The target was the OTU domain of the RNA replication polyprotein from Citrus leaf blotch virus: GDEIPTPSDGNCFFSAFTETFEVERPDTLRSDFSDWLMEFNGGSYASLAEMIRPNGVFMEAELIYLFCVFRGVTLIIHDRTHEKENVYAVHRGFEEGHMVHRGNHFVGIETY

The starting design was a 63-residue minibinder: SLLDEVLELNDSGDLTVPYSEESEEDATRIFYLPFYDENGNLKYRVFYFDKNDELIGVEIIPR

Modelled complex:
């Protein structure tokens, strides 16, 4: 599929996600994730929730797994640097979406 | 499908193909499946498949 450009800033993962999946409130996606993560698993991720909350903070690979749990999706990330697919699978039958990862930058894919 | 195979492997707990550096080097498709360990910590089983969709490594992260 064709890549959908996103701004080259720390919000690019969230921007790419909103290009790939339907998001009711895209402007609060980051803060909604932080709020969910604050309470998830008895609060054991509270420090990470605080780390990701500020606007412009890059999404870290270790949080992508949790984000997919939060959204209830399977995410296929095409790593163009290493020519690999990274598939974050949570449950059977979850909606699948694709992104491209290049260095620290994420972009969406229009159709896949 | 390969995803269905990975989900079945994860459910069965059959982790007989040990991870190696070649697993990462040769893999073209890598699956990350979450689970909670006996202490309640979130971990991931990672399944490495080569270009022929053959399983070439399994590991758990973080250690």
């Amino acid at each position: 599929g064709d890549e959908i450009p996103t701004p080259s800033d720390g919000n690019c993962f969230f921007s790419a996600f909103t290009e790939t999946f339907e998001v009711e409130r895209p402007d609060t996606l980051r803060s909604d994730f932080s709020d969910w993560l604050m309470e998830f698993n008895g609060g054991s991720y509270a420090s990470l929730a605080e780390m990701i909350r500020p606007n412009g903070v890059f999404m870290e690979a270790e949080l992508i797994y949790l984000f997919c749990v939060f959204r209830g999706v399977t995410l296929i990330i095409h790593d163009r640097t290493h020519e690999k697919e990274n598939v974050y699978a949570v449950h059977r039958g979850f909606e699948e979406g694709h992104m491209v990862h290049r260095g620290n930058h994420f972009v969406g894919i229009e159709t896949y | 499908s390969l995803l269905d195979e990975v989900l079945e492997l994860n459910d069965s707990g059959d982790l007989t193909v040990p991870y190696s550096e070649e697993s990462e080097e040769d893999a073209t498709r890598i699956f990350y499946l979450p689970f909670y360990d006996e202490n309640g910590n979130l971990k991931y089983r990672v399944f490495y498949f080569d270009k022929n969709d053959e399983l070439i490594g399994v590991e758990i992260i973080p250690r």

The site combined a target strand around Lys84 to Ala89, the following loop from Val90 to Arg92, and a largely hydrophobic patch of Phe40, Tyr65, Leu66 and Val69. The binder's first strand paired with the target strand through backbone hydrogen bonds from Thr28, Ile30 and Tyr32. Its first helix set Leu7 and Asp11 against target Arg92, while its Tyr36, Leu42, Tyr44 and Ile61 covered the patch.

Nothing was measured at the bench: all structures and effects on binding were computed. Each mutant was made from the best design so far, called the template, and compared with it.

## Mutant 1: Y44A

Tyr44, in the binder's second strand, lay against target Tyr65 and was cut back to alanine. Predicted binding was greatly improved, and this mutant became the template. Ala44 still touched Tyr65, and binder Leu42 now reached target Val69. The large ring had probably crowded the patch, and a methyl group let the strand settle more comfortably.

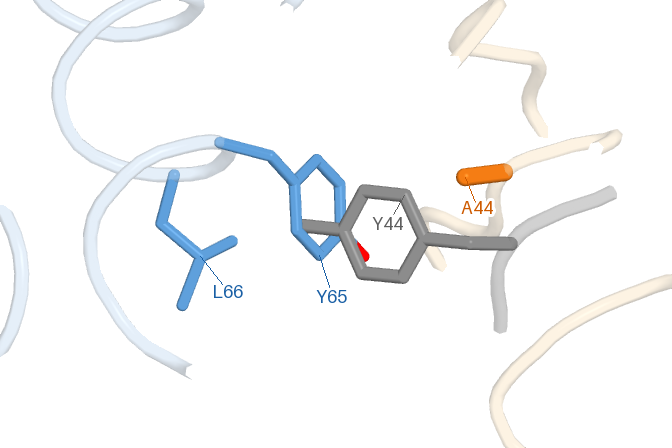
Y44A beside target Tyr65 and Leu66, with the old side chain in gray, the new one in orange and target residues in blue. Only one of the repeated predictions is pictured each time, with dashes for its possible hydrogen bonds; the text follows the consensus of the predictions, so the two can differ.

## Mutant 2: L7F/A44R/R45Y

Binder Leu7 had rested on target Val90 and Arg92, and Ala44 on target Tyr65, while Arg45 had no lasting contact. The mutant ranked worse and was dropped. Phe7 met target Ala89, His91 and Arg92, and Arg44 stayed on Tyr65, but binder Tyr32 lost its backbone bond to Val90. Renewed bulk at position 44 was a plausible cause, though no edit was isolated.

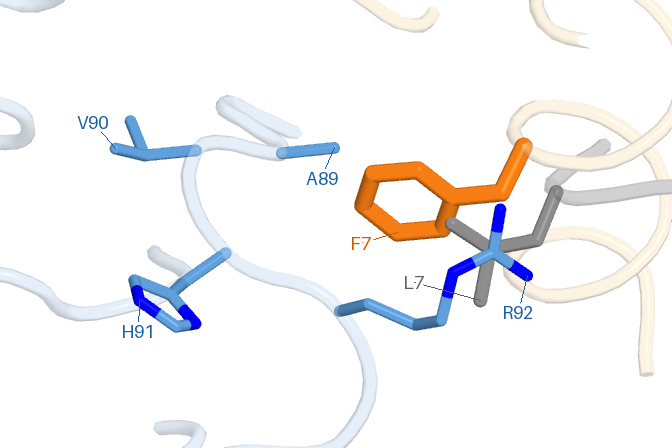
L7F with target Ala89, Val90, His91 and Arg92.

## Mutant 3: T28K/L42W

Binder Thr28 had paired with the backbone of target Glu85, and Leu42 had nestled among target Phe40, Tyr65 and Val69. Predicted affinity decreased, so the template stood. Lys28 kept the pairing. Trp42 touched target Phe40, Leu66 and Val69 and made a backbone hydrogen bond to Tyr45, while binder Leu3, Leu7 and Phe31 left target Val90. The indole may have nudged the binder aside, but the lysine could also have contributed.

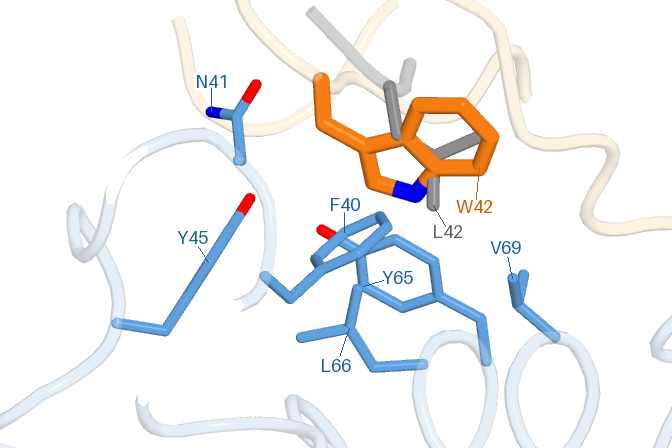
L42W among target Phe40, Tyr45, Tyr65, Leu66 and Val69.

## Mutant 4: Y32T/L33V

Binder Tyr32 had hydrogen-bonded to target Asn86 and leaned on Tyr88, while Leu33 had touched target Val90. Predicted binding was essentially unchanged, and neither edit was kept. Thr32 contacted target Tyr65 and Tyr88 and preserved the backbone bonds to Val87 and Ala89, though not Val90. Val33 shifted to Ala89. Threonine suits a β-strand, which may have offset the lost bond to Asn86.

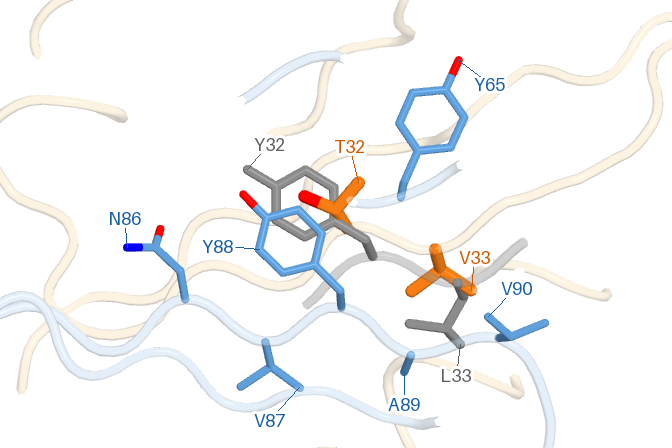
Y32T/L33V with target Tyr65 and the stretch from Asn86 to Val90.

## Mutant 5: E25W/I30N

Binder Glu25 had made a backbone hydrogen bond to target Lys84, and Ile30 had paired with target Glu85 and Val87. The modelled interface deteriorated sharply. Trp25 only grazed Lys84, and binder Asp11 lost its salt bridge to target Arg92, although Asp4 gained one. Asn30 kept the pairing and even added a hydrogen bond to target Asn86. Asparagine favors strands much less than isoleucine, so a less stable strand was one possible cause, and the lost Lys84 bond another.

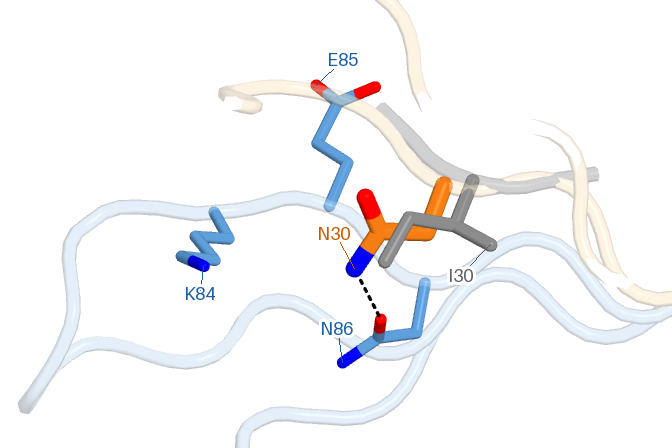
I30N beside target Lys84, Glu85 and Asn86.

## Mutant 6: A27W/Y32V/P62W

Ala27, in the loop before the binder's first strand, had formed a backbone hydrogen bond to target Lys84. Tyr32 had lain on target Asn86 and Tyr88, and Pro62 had brushed target Tyr65. This mutant ranked far worse. It could not be placed reliably on the target, so contacts offered no explanation. Tryptophan may have distorted either loop.

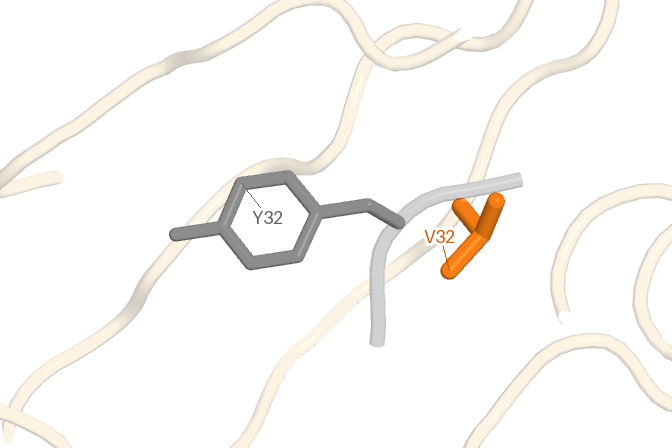
Y32V, with the old binder laid onto the new pose and no target residue near enough to draw.

## Mutant 7: Y32V/K43F

Valine again replaced binder Tyr32 over target Asn86 and Tyr88, and phenylalanine replaced Lys43, which had scarcely reached target Tyr65. Predicted binding was much weaker. Val32 touched Tyr65 and Tyr88, the Asn86 bond vanished, and binder Leu3, Leu7 and Phe31 left target Val90. Thr32 had given much the same contacts without a penalty, so these did not explain the drop. Either the missing hydroxyl or Phe43 could have mattered.

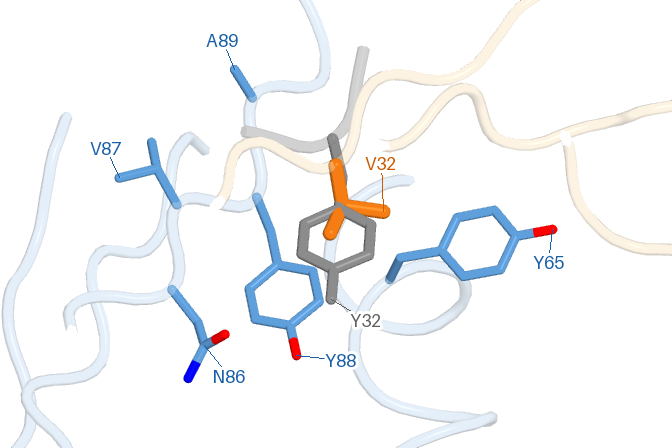
Y32V with target Tyr65 and the strand from Asn86 to Ala89.

## Mutant 8: D4E/D11E/L33V

In the binder's first helix, Asp4 had lacked a steady partner and Asp11 had formed a salt bridge with target Arg92. Leu33 had rested on target Val90. Predicted affinity increased slightly, and all three edits entered the template. Glu4 and Glu11 both paired with Arg92, while Val33 stayed on Val90. Glutamate's extra methylene probably brought position 4 within reach of the arginine, although that edit was not tested alone.

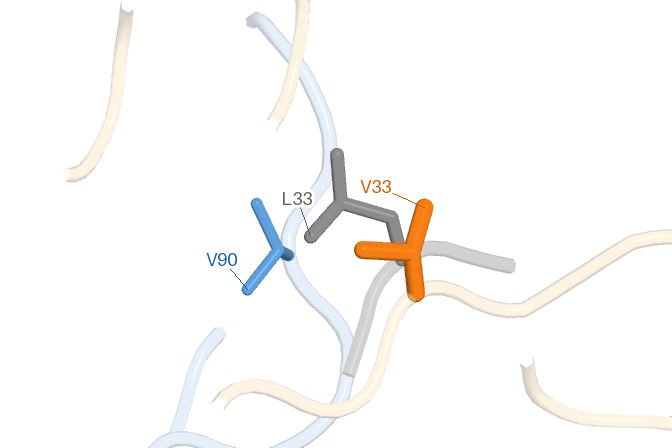
L33V beside target Val90.

## Mutant 9: L42F

Binder Leu42, seated on target Phe40, Leu66 and Val69, became phenylalanine. The mutant ranked about level with the template and was set aside. The ring kept those partners and added target Asn41 and Tyr65, while the backbone hydrogen bond moved from target Tyr45 to Asn41. Leucine apparently filled this patch well enough that wider contact brought no benefit.

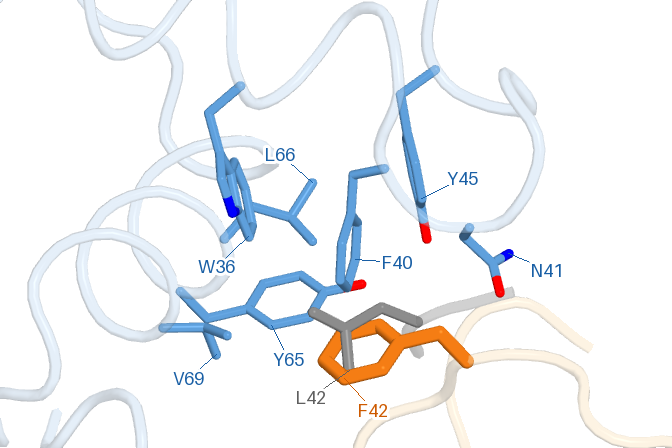
L42F among target Phe40, Asn41, Tyr45, Tyr65, Leu66 and Val69.

## Mutant 10: T28V/Y32T/P62E

Binder Thr28 and Tyr32 had both paired with the target strand, and Pro62 had only skimmed target Tyr65. There was no clear change in predicted binding, and the template stayed. Val28 held the backbone of target Glu85, Thr32 again met Tyr65 and Tyr88, and Glu62 remained peripheral. Binder Arg63 gained a salt bridge to target Glu60, perhaps balancing contacts lost at target Asn86 and Val90.

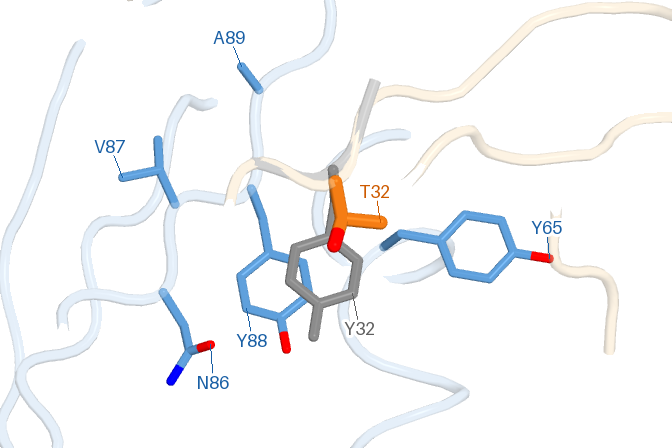
Y32T near target Tyr65, Asn86 and Tyr88.

## Mutant 11: L3V/A27Q/N41Q

Binder Leu3 had touched target Val90, Ala27 had bonded to target Lys84, and binder Asn41 had hydrogen-bonded to the target's own Asn41. Predicted binding was severely reduced, and no dependable pose emerged. As in mutant 6, Ala27 had been enlarged, which cast suspicion on that edit without clearing the others.

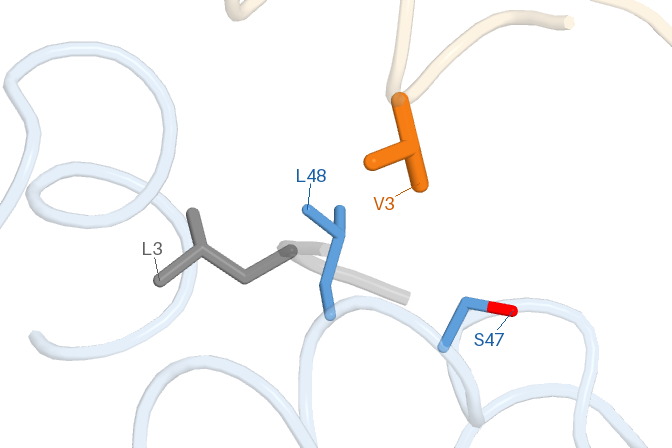
L3V, with the old binder laid onto the new pose, near target Ser47 and Leu48.

## Mutant 12: L7F/A27Q

Binder Leu7 had lain against target Val90 and Arg92, and Ala27 had held target Lys84 through a backbone bond. Predicted affinity fell steeply, and the binder's placement was again uncertain. Phe7 had allowed a defined pose in mutant 2, whereas every replacement of Ala27 had come without one. The loop probably needed a small residue to lead into the pairing strand.

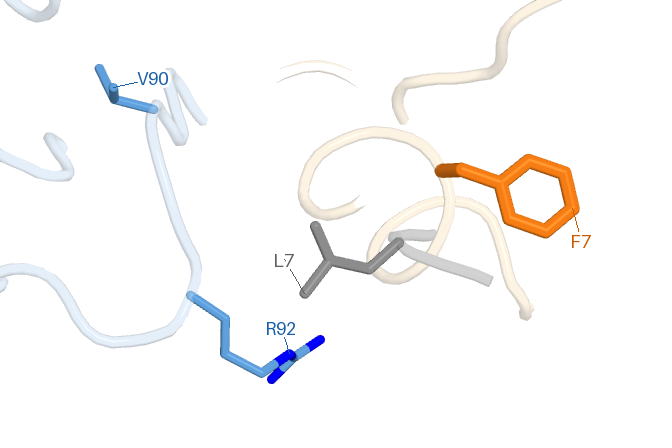
L7F with target Val90 and Arg92.

## Mutant 13: L3K/L7F/L42F

Binder Leu3 and Leu7 had shared target Val90, and Leu42 had occupied the hydrophobic patch. The modelled interface was neither better nor worse, so the edits were not retained. Lys3 formed a salt bridge with target Glu96, Phe7 spanned target Ala89 to Arg92, and Phe42 stayed on the patch. Binder residues 31 to 33 lost their hold on Val90, which may have cancelled the gains.

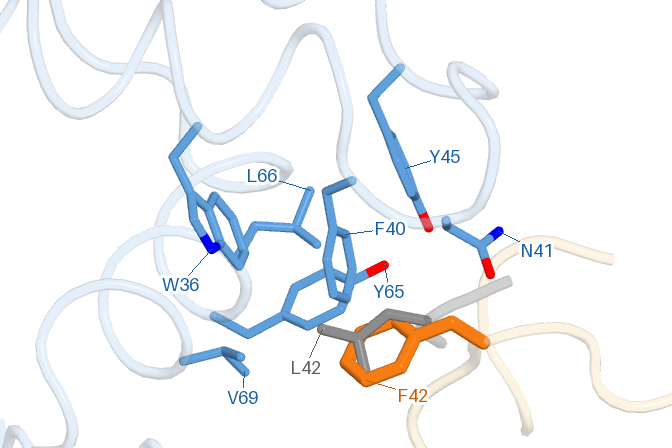
L42F with target Trp36, Phe40, Asn41, Tyr65 and Leu66.

## Mutant 14: L3R/T28V

Arginine replaced binder Leu3 over target Val90, and valine replaced Thr28 opposite target Glu85. Predicted binding stayed about the same, as did the choice of template. Arg3 kept Val90, hydrogen-bonded to the backbone of target His91 and formed a salt bridge with Glu96. Val28 preserved the strand pairing. Surface polar contacts must compete with water, which may be why these brought no net gain.

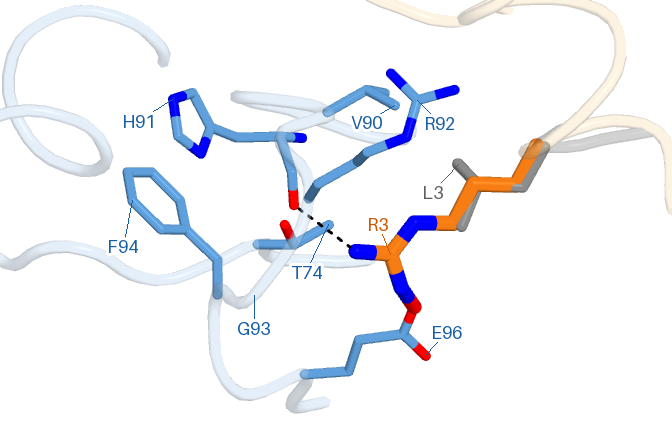
L3R among target Val90, His91, Arg92 and Glu96.

## Mutant 15: L7F/T28V

Binder Leu7 had contacted target Val90 and Arg92, and Thr28 the backbone of target Glu85. The pair of edits ranked slightly better and was carried into the template. Phe7 lay across target Ala89, His91 and Arg92, and Val28 kept its pairing. Binder Pro34 gained target Tyr65 and Val90, while Leu3 left Val90. The flat ring may have suited the histidine and arginine, and valine favors strands, but neither edit was tried alone.

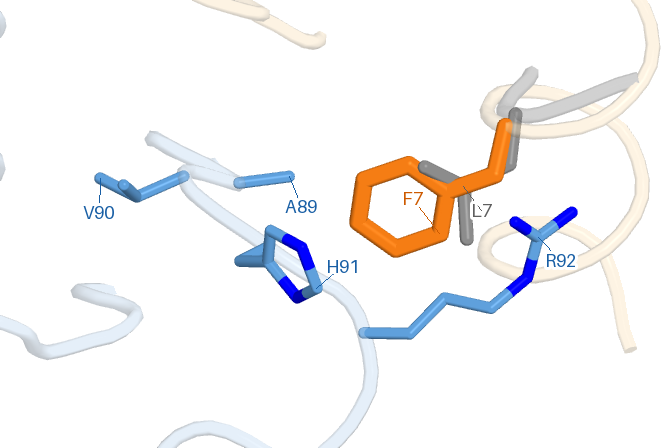
L7F beside the target segment from Ala89 to Arg92.

## Mutant 16: Y32T/L42F

Binder Tyr32 had engaged target Asn86 and Tyr88, and Leu42 had covered target Phe40, Leu66 and Val69. Predicted affinity hardly moved, and the template was kept. Thr32 exchanged Asn86 for target Tyr65 while remaining paired, and Phe42 touched Phe40, Tyr65 and Leu66. Both edits again seemed tolerable, probably because the strand pairing and hydrophobic cover survived.

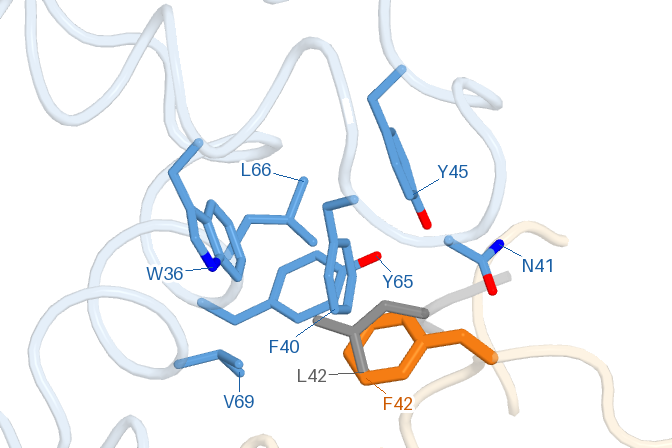
L42F against target Phe40, Tyr65, Leu66 and Val69.

## Mutant 17: I30Y/F31L

Binder Ile30 had paired with target Glu85 and Val87, and Phe31 had rested on Val87. Predicted binding was far weaker. Tyr30 kept the pairing and added contacts with target Lys84 and Asn86, and Leu31 still touched Val87. However, Tyr30 now hydrogen-bonded to Lys84, and binder Ala27 no longer did. The tyrosine may have displaced that loop contact, or the smaller Leu31 may have supported the strand less well.

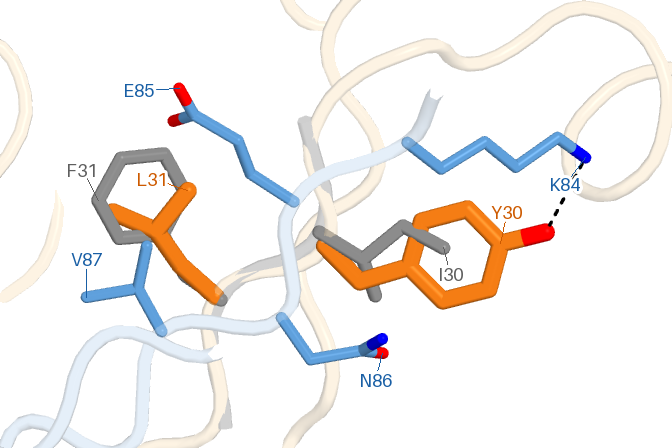
I30Y/F31L along target Lys84, Glu85, Asn86 and Val87.

## Mutant 18: F31M/Y32L/K43W

Binder Phe31 had touched target Val87, Tyr32 had met target Asn86 and Tyr88, and Lys43 had been at the fringe of target Tyr65. The modelled interface deteriorated greatly. Met31 kept Val87, Leu32 lay on Tyr65 and Tyr88, and Trp43 made a backbone hydrogen bond to Tyr65. The Asn86 bond was gone, and binder Pro34 and Leu42 left target Val69. As in mutant 7, a nonpolar residue 32 came with an aromatic residue 43, so either could have been responsible, as could Met31.

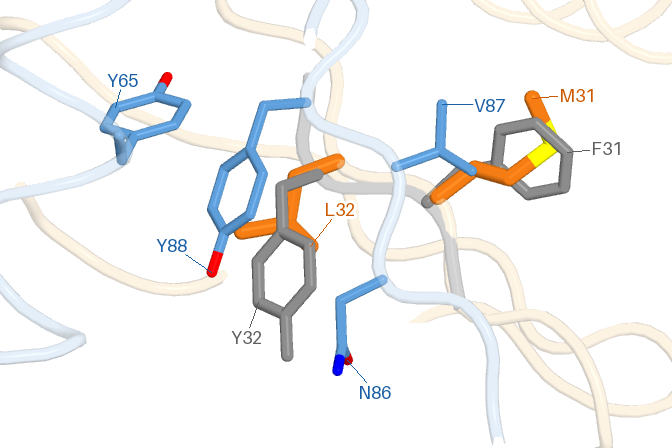
F31M/Y32L with target Tyr65, Asn86, Val87 and Tyr88.

## The best design and what the target favored

Mutant 15 was the best overall. It carried D4E/L7F/D11E/T28V/L33V/Y44A, had a confidently predicted interface and ranked far better than the starting design.

Its sequence was: SLLEEVFELNESGDLTVPYSEESEEDAVRIFYVPFYDENGNLKARVFYFDKNDELIGVEIIPR

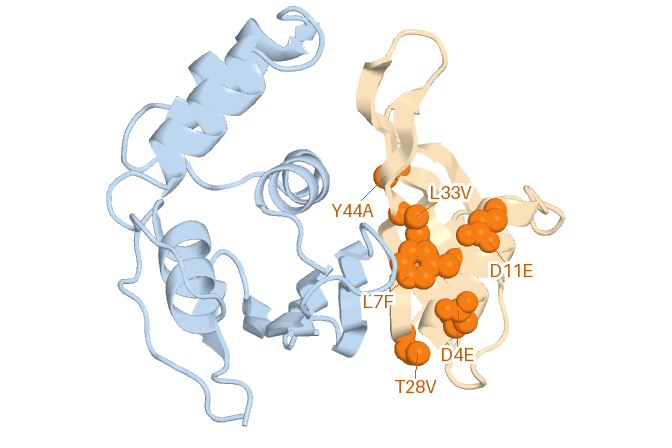
The whole final complex, with the target in pale blue, the binder in pale orange and side chains that differ from the start as orange spheres.

The predictions favored a binder strand paired with target Glu85, Val87 and Ala89 through positions 28, 30 and 32. Strand-forming residues suited it: valine or threonine at 28, isoleucine at 30, phenylalanine at 31, and hydroxyl-bearing tyrosine or threonine at 32. Just before the strand, a small Ala27 was preferred beside target Lys84.

On the hydrophobic patch, the clearest predicted gain came from alanine at binder position 44, facing target Tyr65, with leucine or phenylalanine serving equally at 42. Around target Arg92, the predictions modestly favored designs with glutamates at binder positions 4 and 11 and phenylalanine at 7.

The predictions argued against bulk at binder positions 27 and 44. Less certainly, because the edits came in groups, they disfavored replacing Ile30 or Phe31, placing tryptophan at 42, and combining a nonpolar residue 32 with an aromatic residue 43. Added salt bridges to target Glu96 or Glu60 came with no net predicted gain, so a well-fitting patch and an undisturbed strand seemed to matter more than extra contacts at the rim.